# Mutations in a minibinder designed against a K homology domain

The starting design is a 63-residue minibinder directed at a K homology domain-containing protein from Aegilops tauschii subsp. strangulata. All structures and binding effects described here are computed, and none has been measured.

Target sequence: VETVQPGTPVRSPANNDAQESHTIGVADEHIGAVVGRAGRNITEIIQQASGTRIKISDRGDFIPGTSDRKVTITGTSEAIQAAEAMIMQRVTASQER

Starting binder sequence: SNKFIKMARRRLYMNSDQLAIGDFEDMGREMYEDILAENGPEDAEAFLKVFEEVLAEKKAKSQ

Modelled complex:
Amino acid sequence: VETVQPGTPVRSPANNDAQESHTIGVADEHIGAVVGRAGRNITEIIQQASGTRIKISDRGDFIPGTSDRKVTITGTSEAIQAAEAMIMQRVTASQER
Amino acid sequence: SNKFIKMARRRLYMNSDQLAIGDFEDMGREMYEDILAENGPEDAEAFLKVFEEVLAEKKAKSQ
């Protein structure tokens, strides 16, 4: 879909990376591993994937038909990939117990 | 100290937007426990006051 307001430039000359959003499902039982004690893990993820915003849905707010919490990552494509990789690393480690 | 409070507030605001109320409250409790054990009751009480402020702001935004 191509939508451009008349008479308005669509890109900035200095920084041209667009903000994107990506939502993944993370089983509720593994959200603790993503957040970490006292928020240490999620703080590290945000700091290393600089420019990323992460939102985790509330307890009981699941992807329909699952017990997966919604984890929405907003940022540039590269920042989202970095954040998602770090999140999934924590989830995978938690699943292998 | 003023530096301690500033760092605590920064960390709380960093996580306030990422976490829903329940997870944010659990995180705050764990932070309080760690501060009490490592820094003592005076720093833990100062943290709690800041935490209550940030939590109240977060609850107001949820309406």
């Amino acid at each position: 879909v191509e939508t451009v307001q008349p008479g308005t430039p669509v890109r900035s000359p200095a920084n041209n990376d667009a903000q994107e959003s990506h939502t993944i499902g993370v089983a509720d039982e593994h959200i603790g591993a993503v957040v970490g004690r006292a928020g240490r893990n999620i703080t590290e993820i945000i700091q290393q994937a600089s420019g990323t915003r992460i939102k985790i849905s509330d307890r009981g707010d699941f992807i329909p038909g699952t017990s997966d919490r919604k984890v929405t990552i907003t940022g540039t494509s590269e920042a989202i990939q970095a954040a998602e990789a770090m999140i999934m690393q924590r989830v995978t480690a938690s699943q292998e117990r | 100290s003023n530096k301690f409070i500033k760092m605590a507030r920064r960390r709380l605001y960093m996580n306030s937007d990422q976490l829903a109320i329940g997870d944010f409250e659990d995180m705050g409790r764990e932070m309080y426990e760690d501060i009490l054990a490592e820094n003592g009751p005076e720093d833990a009480e100062a943290f709690l006051k800041v935490f209550e402020e940030v939590l109240a702001e977060k609850k107001a935004k949820s309406q």

The binder meets the target with two helices and their connecting loop. In helix 1, Arg11 and Asn15 hydrogen-bond to the target's Ala38 backbone and Thr43, respectively, while Asp17 and Gln18 lie along a target strand. Binder Leu19 and Ala20 form part of the loop. Helix 2 covers the target's Arg37–Gly39 loop and presents acidic side chains to its Arg37, Arg40, Arg59 and Arg69.

Each mutant is built from, and compared with, the parent sequence, meaning the best design up to that point.

## R10H and D34A

Binder Arg10 has no persistent contact with the target, whereas Asp34 forms salt bridges with target Arg37 and Arg40. The predicted effect of R10H with D34A is unfavorable for binding, and the parent is kept.

Neither new residue engages the target, and binder Arg11 loses its hydrogen bond to the Ala38 backbone. Removing a carboxylate from beside the arginines is the likelier cause, although the mutations are not separated.

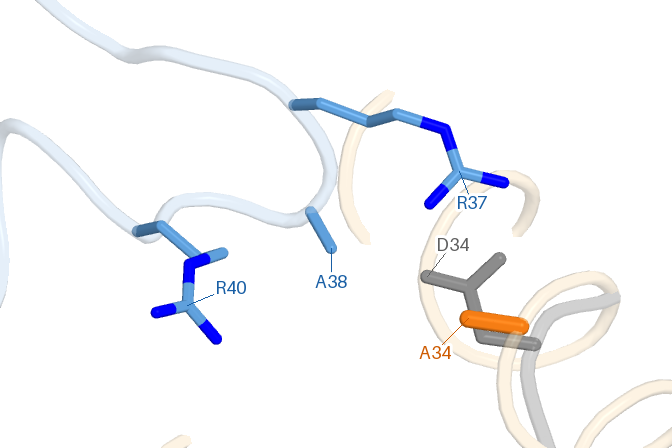
D34A beside target Arg37, Ala38 and Arg40, with the old side chain in gray, the new one in orange and target residues in blue. Here and below, any dashes link polar atoms that lie close in one sampled model; the text goes by what most predictions agree on, which may be fewer bonds.

## L19K and E30S

Binder Leu19 rests against target Val35, while Glu30 lies across target Arg37 and Ala38 and hydrogen-bonds to the Ala38 backbone. For binding, L19K with E30S is predicted to be very harmful, and both are discarded.

The mutant cannot be placed reliably on the target, so its contacts are unknown. Lysine would bring charge to a hydrophobic contact, and serine may be too short to replace glutamate.

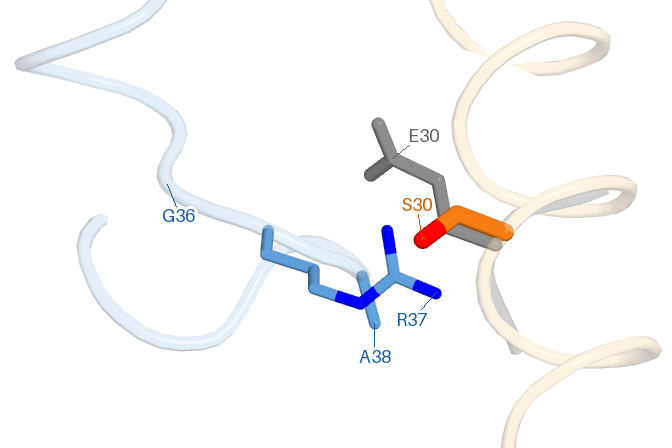
E30S near target Gly36, Arg37 and Ala38, with the mutant superimposed on the parent's pose.

## N15F

Binder Asn15, in helix 1, hydrogen-bonds to target Thr43. The N15F mutant's computed affinity appears higher than the parent's, and it becomes the parent sequence.

Phe15 settles against target Gly39 and Ile42. Glycine has no side chain, so it leaves room for a large group to reach the neighboring isoleucine. This nonpolar burial seems to outweigh losing both the Thr43 hydrogen bond and that of binder Arg11 to Ala38.

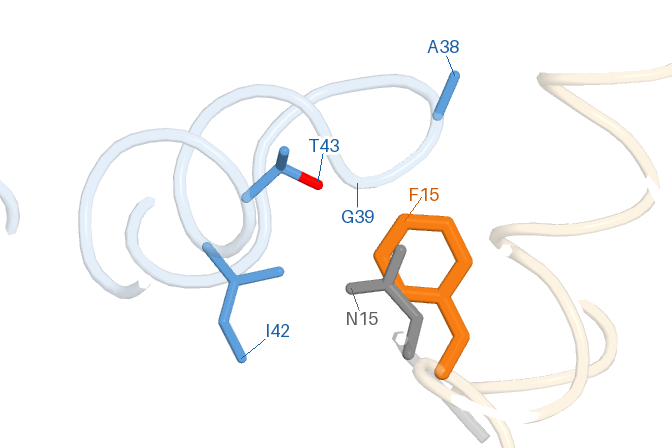
N15F with target Ala38, Gly39, Ile42 and Thr43.

## A20F and E33D

Binder Ala20 touches target Asp58, and Glu33 in helix 2 pairs with target Arg37. The modelled effect of A20F with E33D is strongly unfavorable, so the parent stands.

Phe20 still contacts Asp58, but the shorter Asp33 only grazes Arg37. Binder Gln18 also loses contact with target Ile42, and Leu19 with target Val35. The bulky ring may displace the loop, though the lost salt bridge could contribute too.

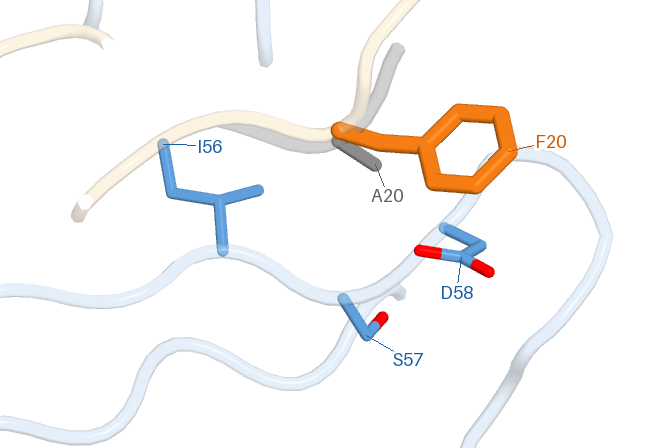
A20F with target Ile56, Ser57 and Asp58.

## Q18T and A20P

Binder Gln18 contacts target Ile42, Ile46 and Ile54 and shares a backbone hydrogen bond with Ile56, while Ala20 sits against Asp58. Together, Q18T and A20P are predicted to benefit binding, and both enter the parent sequence.

Thr18 keeps the Ile54 contact and the Ile56 bond, and adds a hydrogen bond to the Ile54 backbone. Pro20 touches Ile56 as well as Asp58, and binder Met14 now reaches target Ile46. A compact side chain may fit the strand better than glutamine, and proline may stiffen the loop, but this mutant cannot apportion the gain.

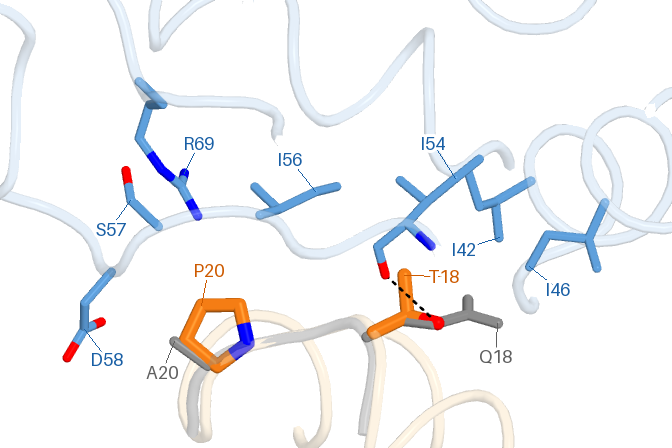
Q18T and A20P with target Ile42, Ile46, Ile54, Ile56 and Asp58.

## E30D and D34Y

Binder Glu30 covers target Arg37 and Ala38, and Asp34, a helical turn away, bridges Arg37 and Arg40. With E30D and D34Y, predicted affinity falls below the parent's, and neither is retained.

Asp30 preserves the hydrogen bond to the Ala38 backbone but little else, and Tyr34 merely brushes Ala38. Binder Glu33 also loses its salt bridge to Arg37. As with D34A, the target's arginines are left short of acidic partners, which plausibly explains the decline.

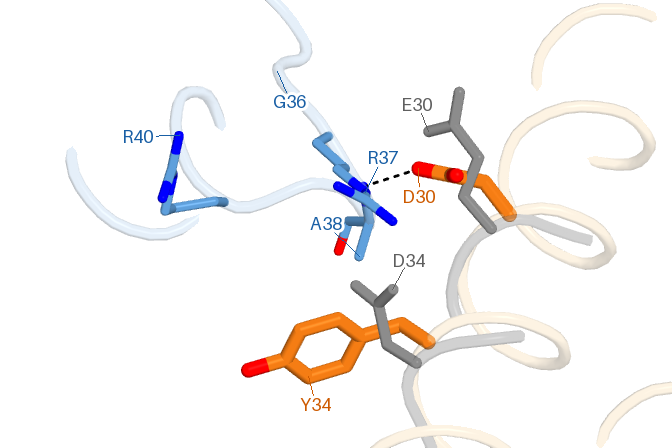
E30D and D34Y with target Gly36, Arg37, Ala38 and Arg40.

## M27V

Binder Met27, in helix 2, lies against target Ala38 and Gly39. The computed effect of M27V is favorable, and it is carried forward.

Val27 touches the same residues, so the contacts alone do not explain the gain. Possibly a short, rigid side chain fits this close approach while giving up less freedom than methionine.

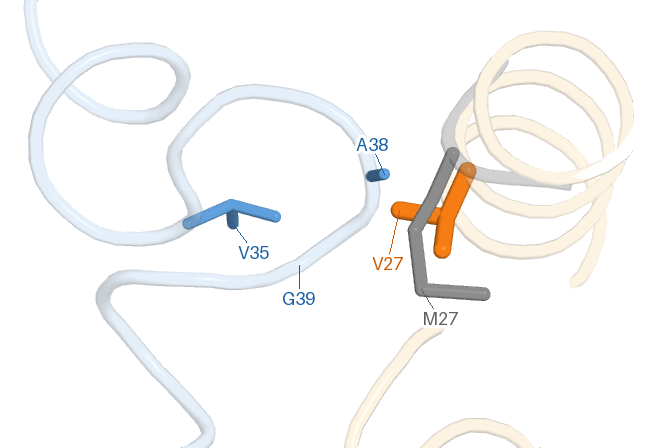
M27V with target Val35, Ala38 and Gly39.

## L19E

Binder Leu19 makes a hydrophobic contact with target Val35. L19E is predicted to be severely harmful to binding and is dropped.

Glu19 makes only glancing contact with target Val35, Ile42 and Ile56, none of which can compensate a charge. This single mutation suggests that the site needs a nonpolar residue, consistent with the earlier mutant containing L19K.

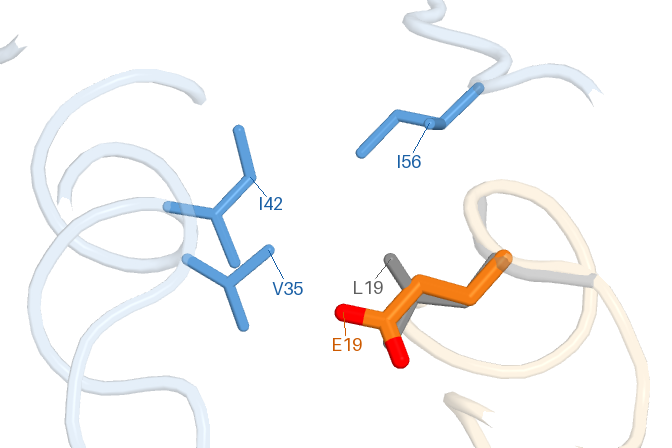
L19E with target Val35, Ile42 and Ile56.

## G22K

Binder Gly22, in helix 2, has marginal contact with target Arg59. The G22K mutant's expected affinity is about the same as the parent's, which is kept.

Lys22 skirts target Asp58 without forming a salt bridge, and binder Asp23 now lies near that same negative residue. Position 22 seems too peripheral for the added charge to matter.

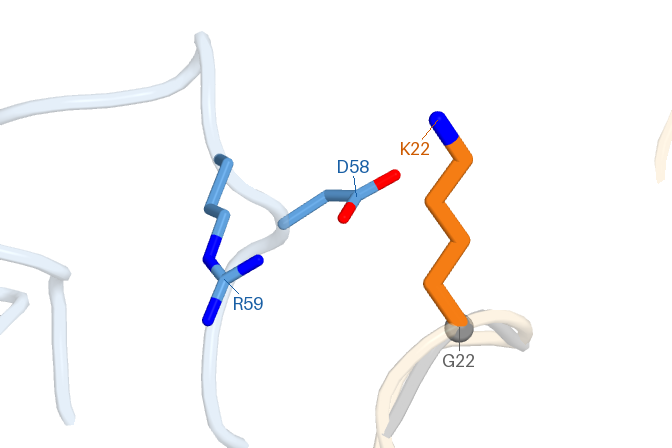
G22K with target Asp58 and Arg59.

## P20D and D26Y

Binder Pro20 lies along target Ile56, Ser57 and Asp58, and Asp26 pairs with target Arg59. The predicted effect of P20D with D26Y is unfavorable, leaving the parent unchanged.

Asp20 gains a salt bridge to target Arg69 but presses against the like-charged Asp58, while Tyr26 finds no lasting partner. Binder Glu30 gains a bridge to target Arg37. Repulsion, the lost Arg59 pairing, or both apparently outweigh the new bridges.

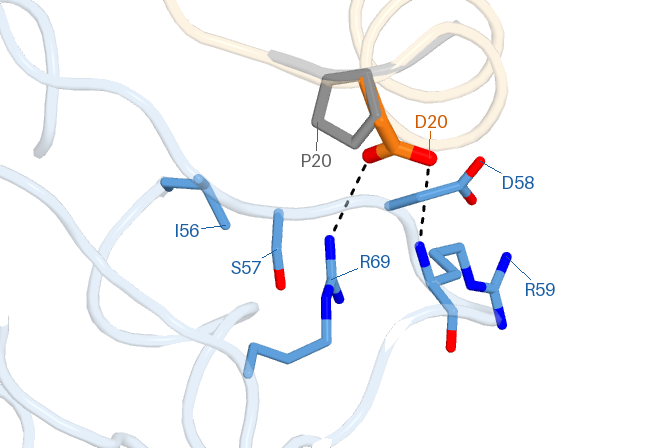
P20D with target Ile56, Ser57, Asp58, Arg59 and Arg69.

## E30I

Binder Glu30 contacts target Arg37 and Ala38 and accepts a hydrogen bond from the Ala38 backbone. In the model, E30I is harmful to binding, and it is not adopted.

Ile30 covers the same residues but cannot form that bond. The salt bridges from binder Glu33 to target Arg37 and from Asp34 to Arg40 also disappear. The carboxylate therefore seems to anchor this part of helix 2 in a way that nonpolar contact cannot.

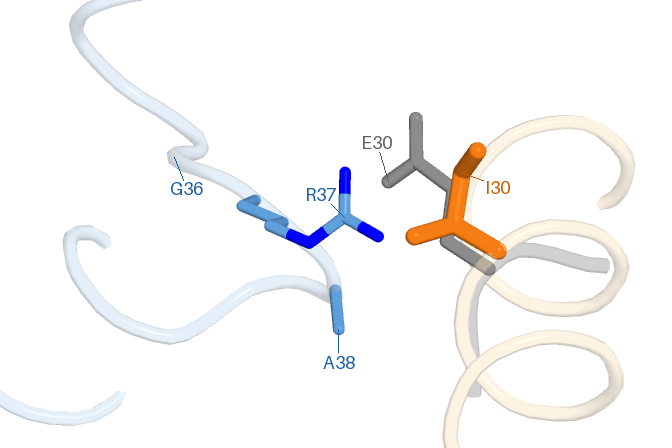
E30I with target Gly36, Arg37 and Ala38.

## M7N and N39Q

Binder Met7 in helix 1 and Asn39 in helix 2 both lie clear of the target. With M7N and N39Q, computed affinity is essentially unchanged, and the parent remains.

The new side chains also stay out of the interface, which probably accounts for the tolerance.

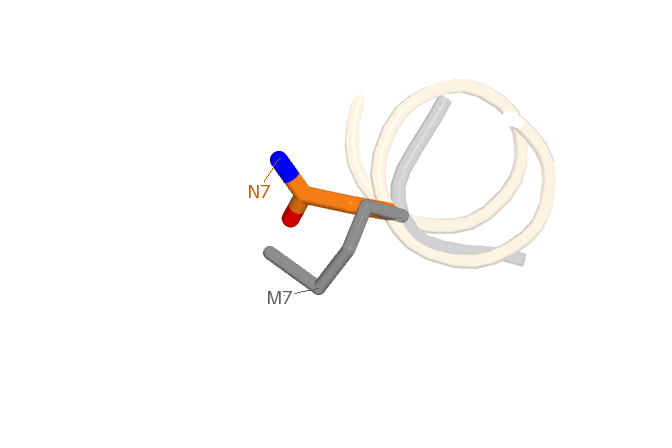
M7N, with no target residue near enough to be drawn.

## F15V and D23I

Binder Phe15 covers target Gly39 and Ile42, and Asp23 forms salt bridges with target Arg59 and Arg69. The predicted effect of F15V with D23I is highly unfavorable, and both are set aside.

Val15 hardly reaches target Ile42, Thr43 or Ile46. Ile23 exchanges its position's salt bridges for contact with target Val35, and binder Asp26 loses Arg59 as well. A new contact between binder Thr18 and Ile42 evidently does not compensate. Either the reduced burial or the lost charge pairing could dominate.

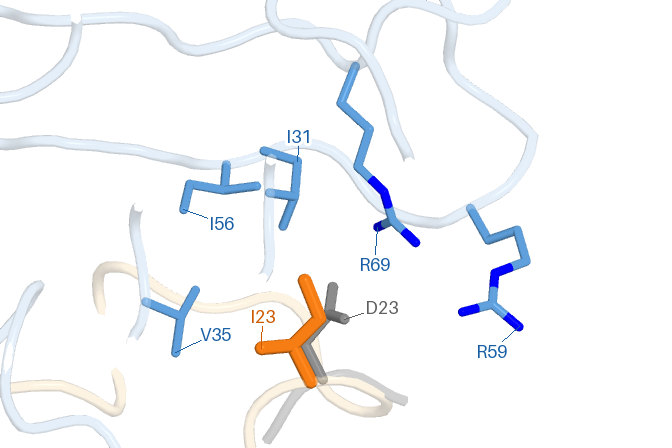
D23I with target Ile31, Val35, Ile56, Arg59 and Arg69.

## E30D

Binder Glu30, which lies over target Arg37 and bonds to the Ala38 backbone, is here shortened on its own. For binding, E30D is predicted to be inconsequential, and the parent is retained.

Asp30 preserves these contacts and forms a salt bridge with Arg37, while binder Asp17 pairs with target Arg53. Either acid thus seems adequate, which points to D34Y as the main liability in the earlier double mutant.

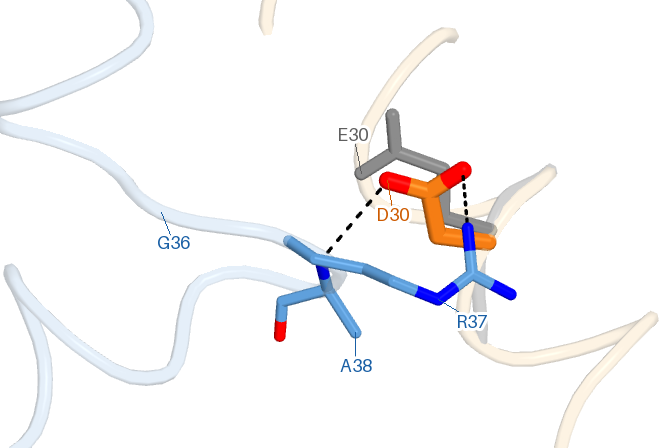
E30D with target Gly36, Arg37 and Ala38.

## F15L

The ring of binder Phe15 sits against target Gly39 and Ile42. The F15L mutant's modelled affinity roughly matches the parent's, so phenylalanine stays.

Leu15 touches target Ala38, Gly39, Ile42 and Thr43 only lightly, and binder Thr18 gains contact with Ile46. An aromatic ring appears dispensable if the side chain remains fairly large and nonpolar.

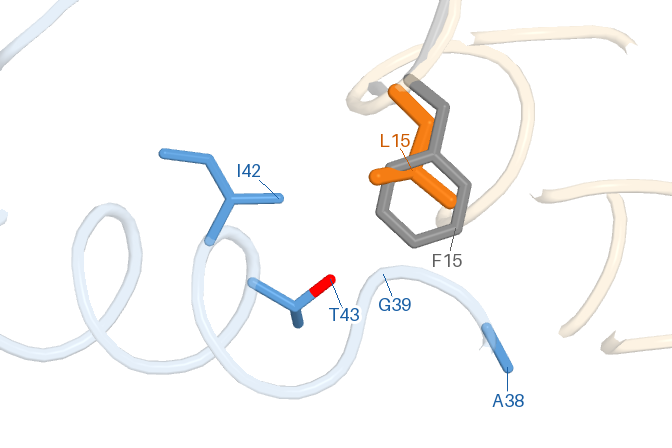
F15L with target Ala38, Gly39, Ile42 and Thr43.

## T18V

Binder Thr18 touches target Ile54, hydrogen-bonds to its backbone, and pairs main chain to main chain with Ile56. The computed effect of T18V is neutral, and the parent is unchanged.

Val18 lacks the hydroxyl but contacts both isoleucines and keeps the main-chain bond; binder Asp23 lies near the like-charged target Asp58. Because valine and threonine are similar in shape, a small branched side chain probably matters more than the hydroxyl.

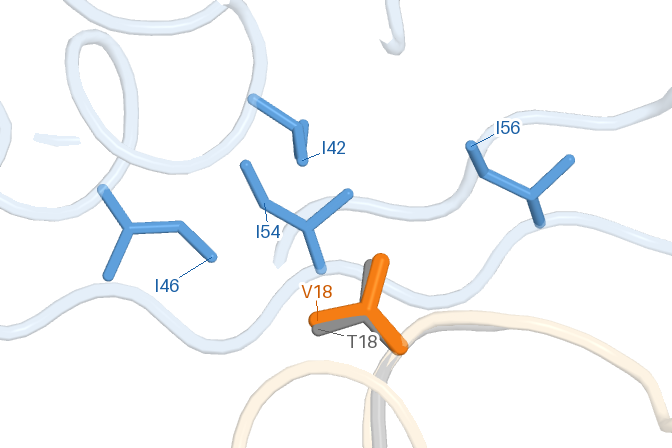
T18V with target Ile42, Ile46, Ile54 and Ile56.

## P20A

Binder Pro20 contacts target Ile56, Ser57 and Asp58. The reversion P20A is predicted to make little difference to binding, and proline is kept.

Ala20 touches only Asp58, and binder Asp17 gains a salt bridge to target Arg53. Proline's wider contact seems to add little here, suggesting that Q18T supplied most of their joint gain.

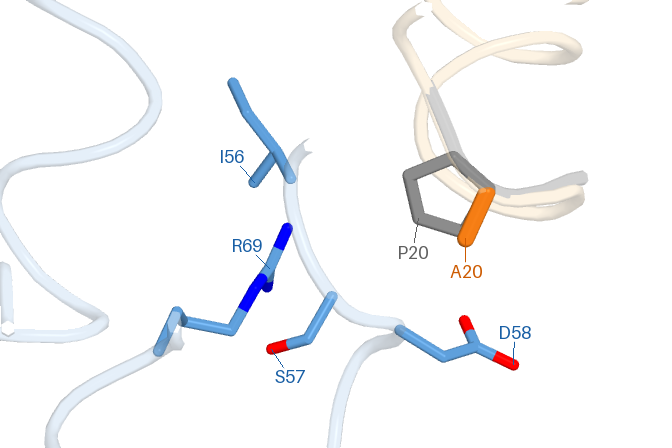
P20A with target Ile56, Ser57, Asp58 and Arg69.

## M14L and E30Y

Binder Met14 rests on target Thr43 and Ile46, while Glu30 covers target Arg37 and bonds to the Ala38 backbone. With M14L and E30Y, expected affinity is lower than the parent's, and neither is carried forward.

Leu14 retains only Ile46. Tyr30 lies against Arg37 and Ala38 without the hydrogen bond. The resemblance to E30I implicates the missing carboxylate, although M14L may contribute.

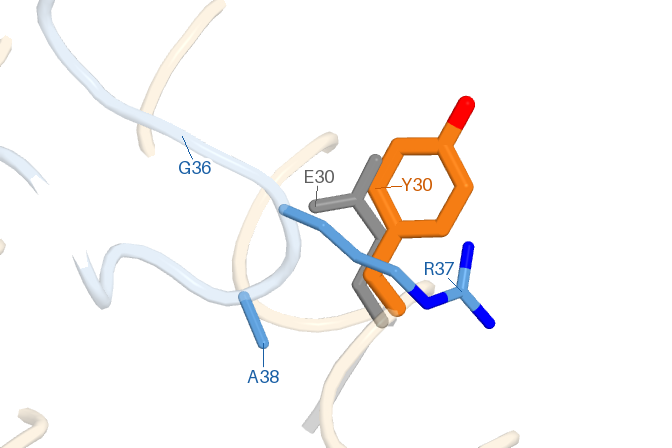
E30Y with target Gly36, Arg37 and Ala38.

## D17E and D34E

Binder Asp17 engages target Lys55 through a backbone hydrogen bond and a salt bridge, and Asp34 pairs with target Arg37 and Arg40. The predicted effect of D17E with D34E is neutral, so the parent stands.

Glu17 keeps the backbone bond but not the salt bridge, whereas Glu34 holds both arginines. Set beside the alanine and tyrosine mutants, this suggests that charge matters more than length at position 34.

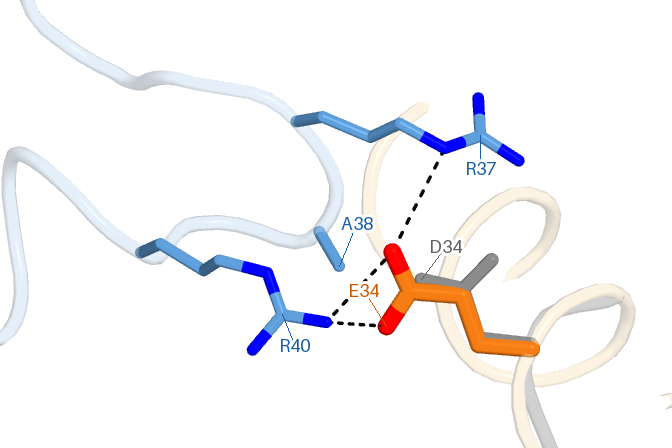
D34E with target Arg37, Ala38 and Arg40.

## The final design

The best design carries N15F, Q18T, A20P and M27V. It is predicted to bind far better than the starting design, and its interface is modelled with confidence.

Final binder sequence: SNKFIKMARRRLYMFSDTLPIGDFEDVGREMYEDILAENGPEDAEAFLKVFEEVLAEKKAKSQ

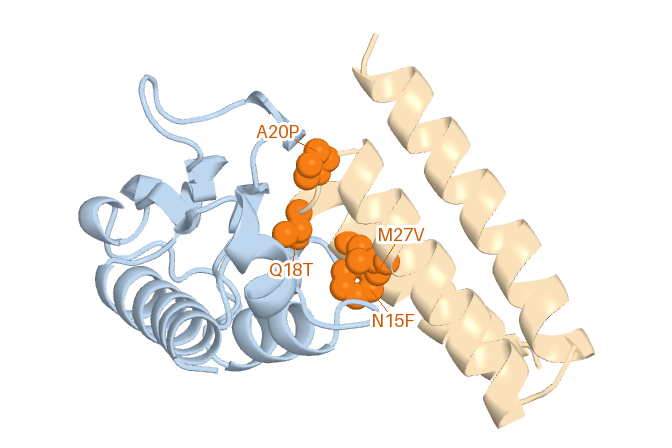
The final complex, with the target in pale blue, the binder in pale orange and side chains that differ from the start as orange spheres.

## What the target favors in a binder

The predictions favor a nonpolar center. Binder position 19 suits leucine against target Val35, and position 15 suits phenylalanine or leucine near Gly39 and Ile42. Valine is preferred to methionine at position 27, facing Ala38 and Gly39. Along the target strand, threonine or valine at position 18 maintains the backbone bond to Ile56, and proline or alanine serves at position 20.

Around this center, the predictions favor acidic side chains. The clearest case is glutamate or aspartate at binder position 30, accepting a hydrogen bond from the target's Ala38 backbone. Evidence from double mutants also supports either acid at position 34 for target Arg37 and Arg40, and keeping binder Asp23 and Asp26 by target Arg59 and Glu33 by Arg37.

The changes most clearly disfavored are charge at binder position 19 and a hydrophobic replacement at position 30. Bulk or negative charge at position 20 and a side chain as small as valine at position 15 are also suspect, though seen only alongside other mutations. Binder positions 7, 22 and 39 tolerate the substitutions tried, with no predicted gain.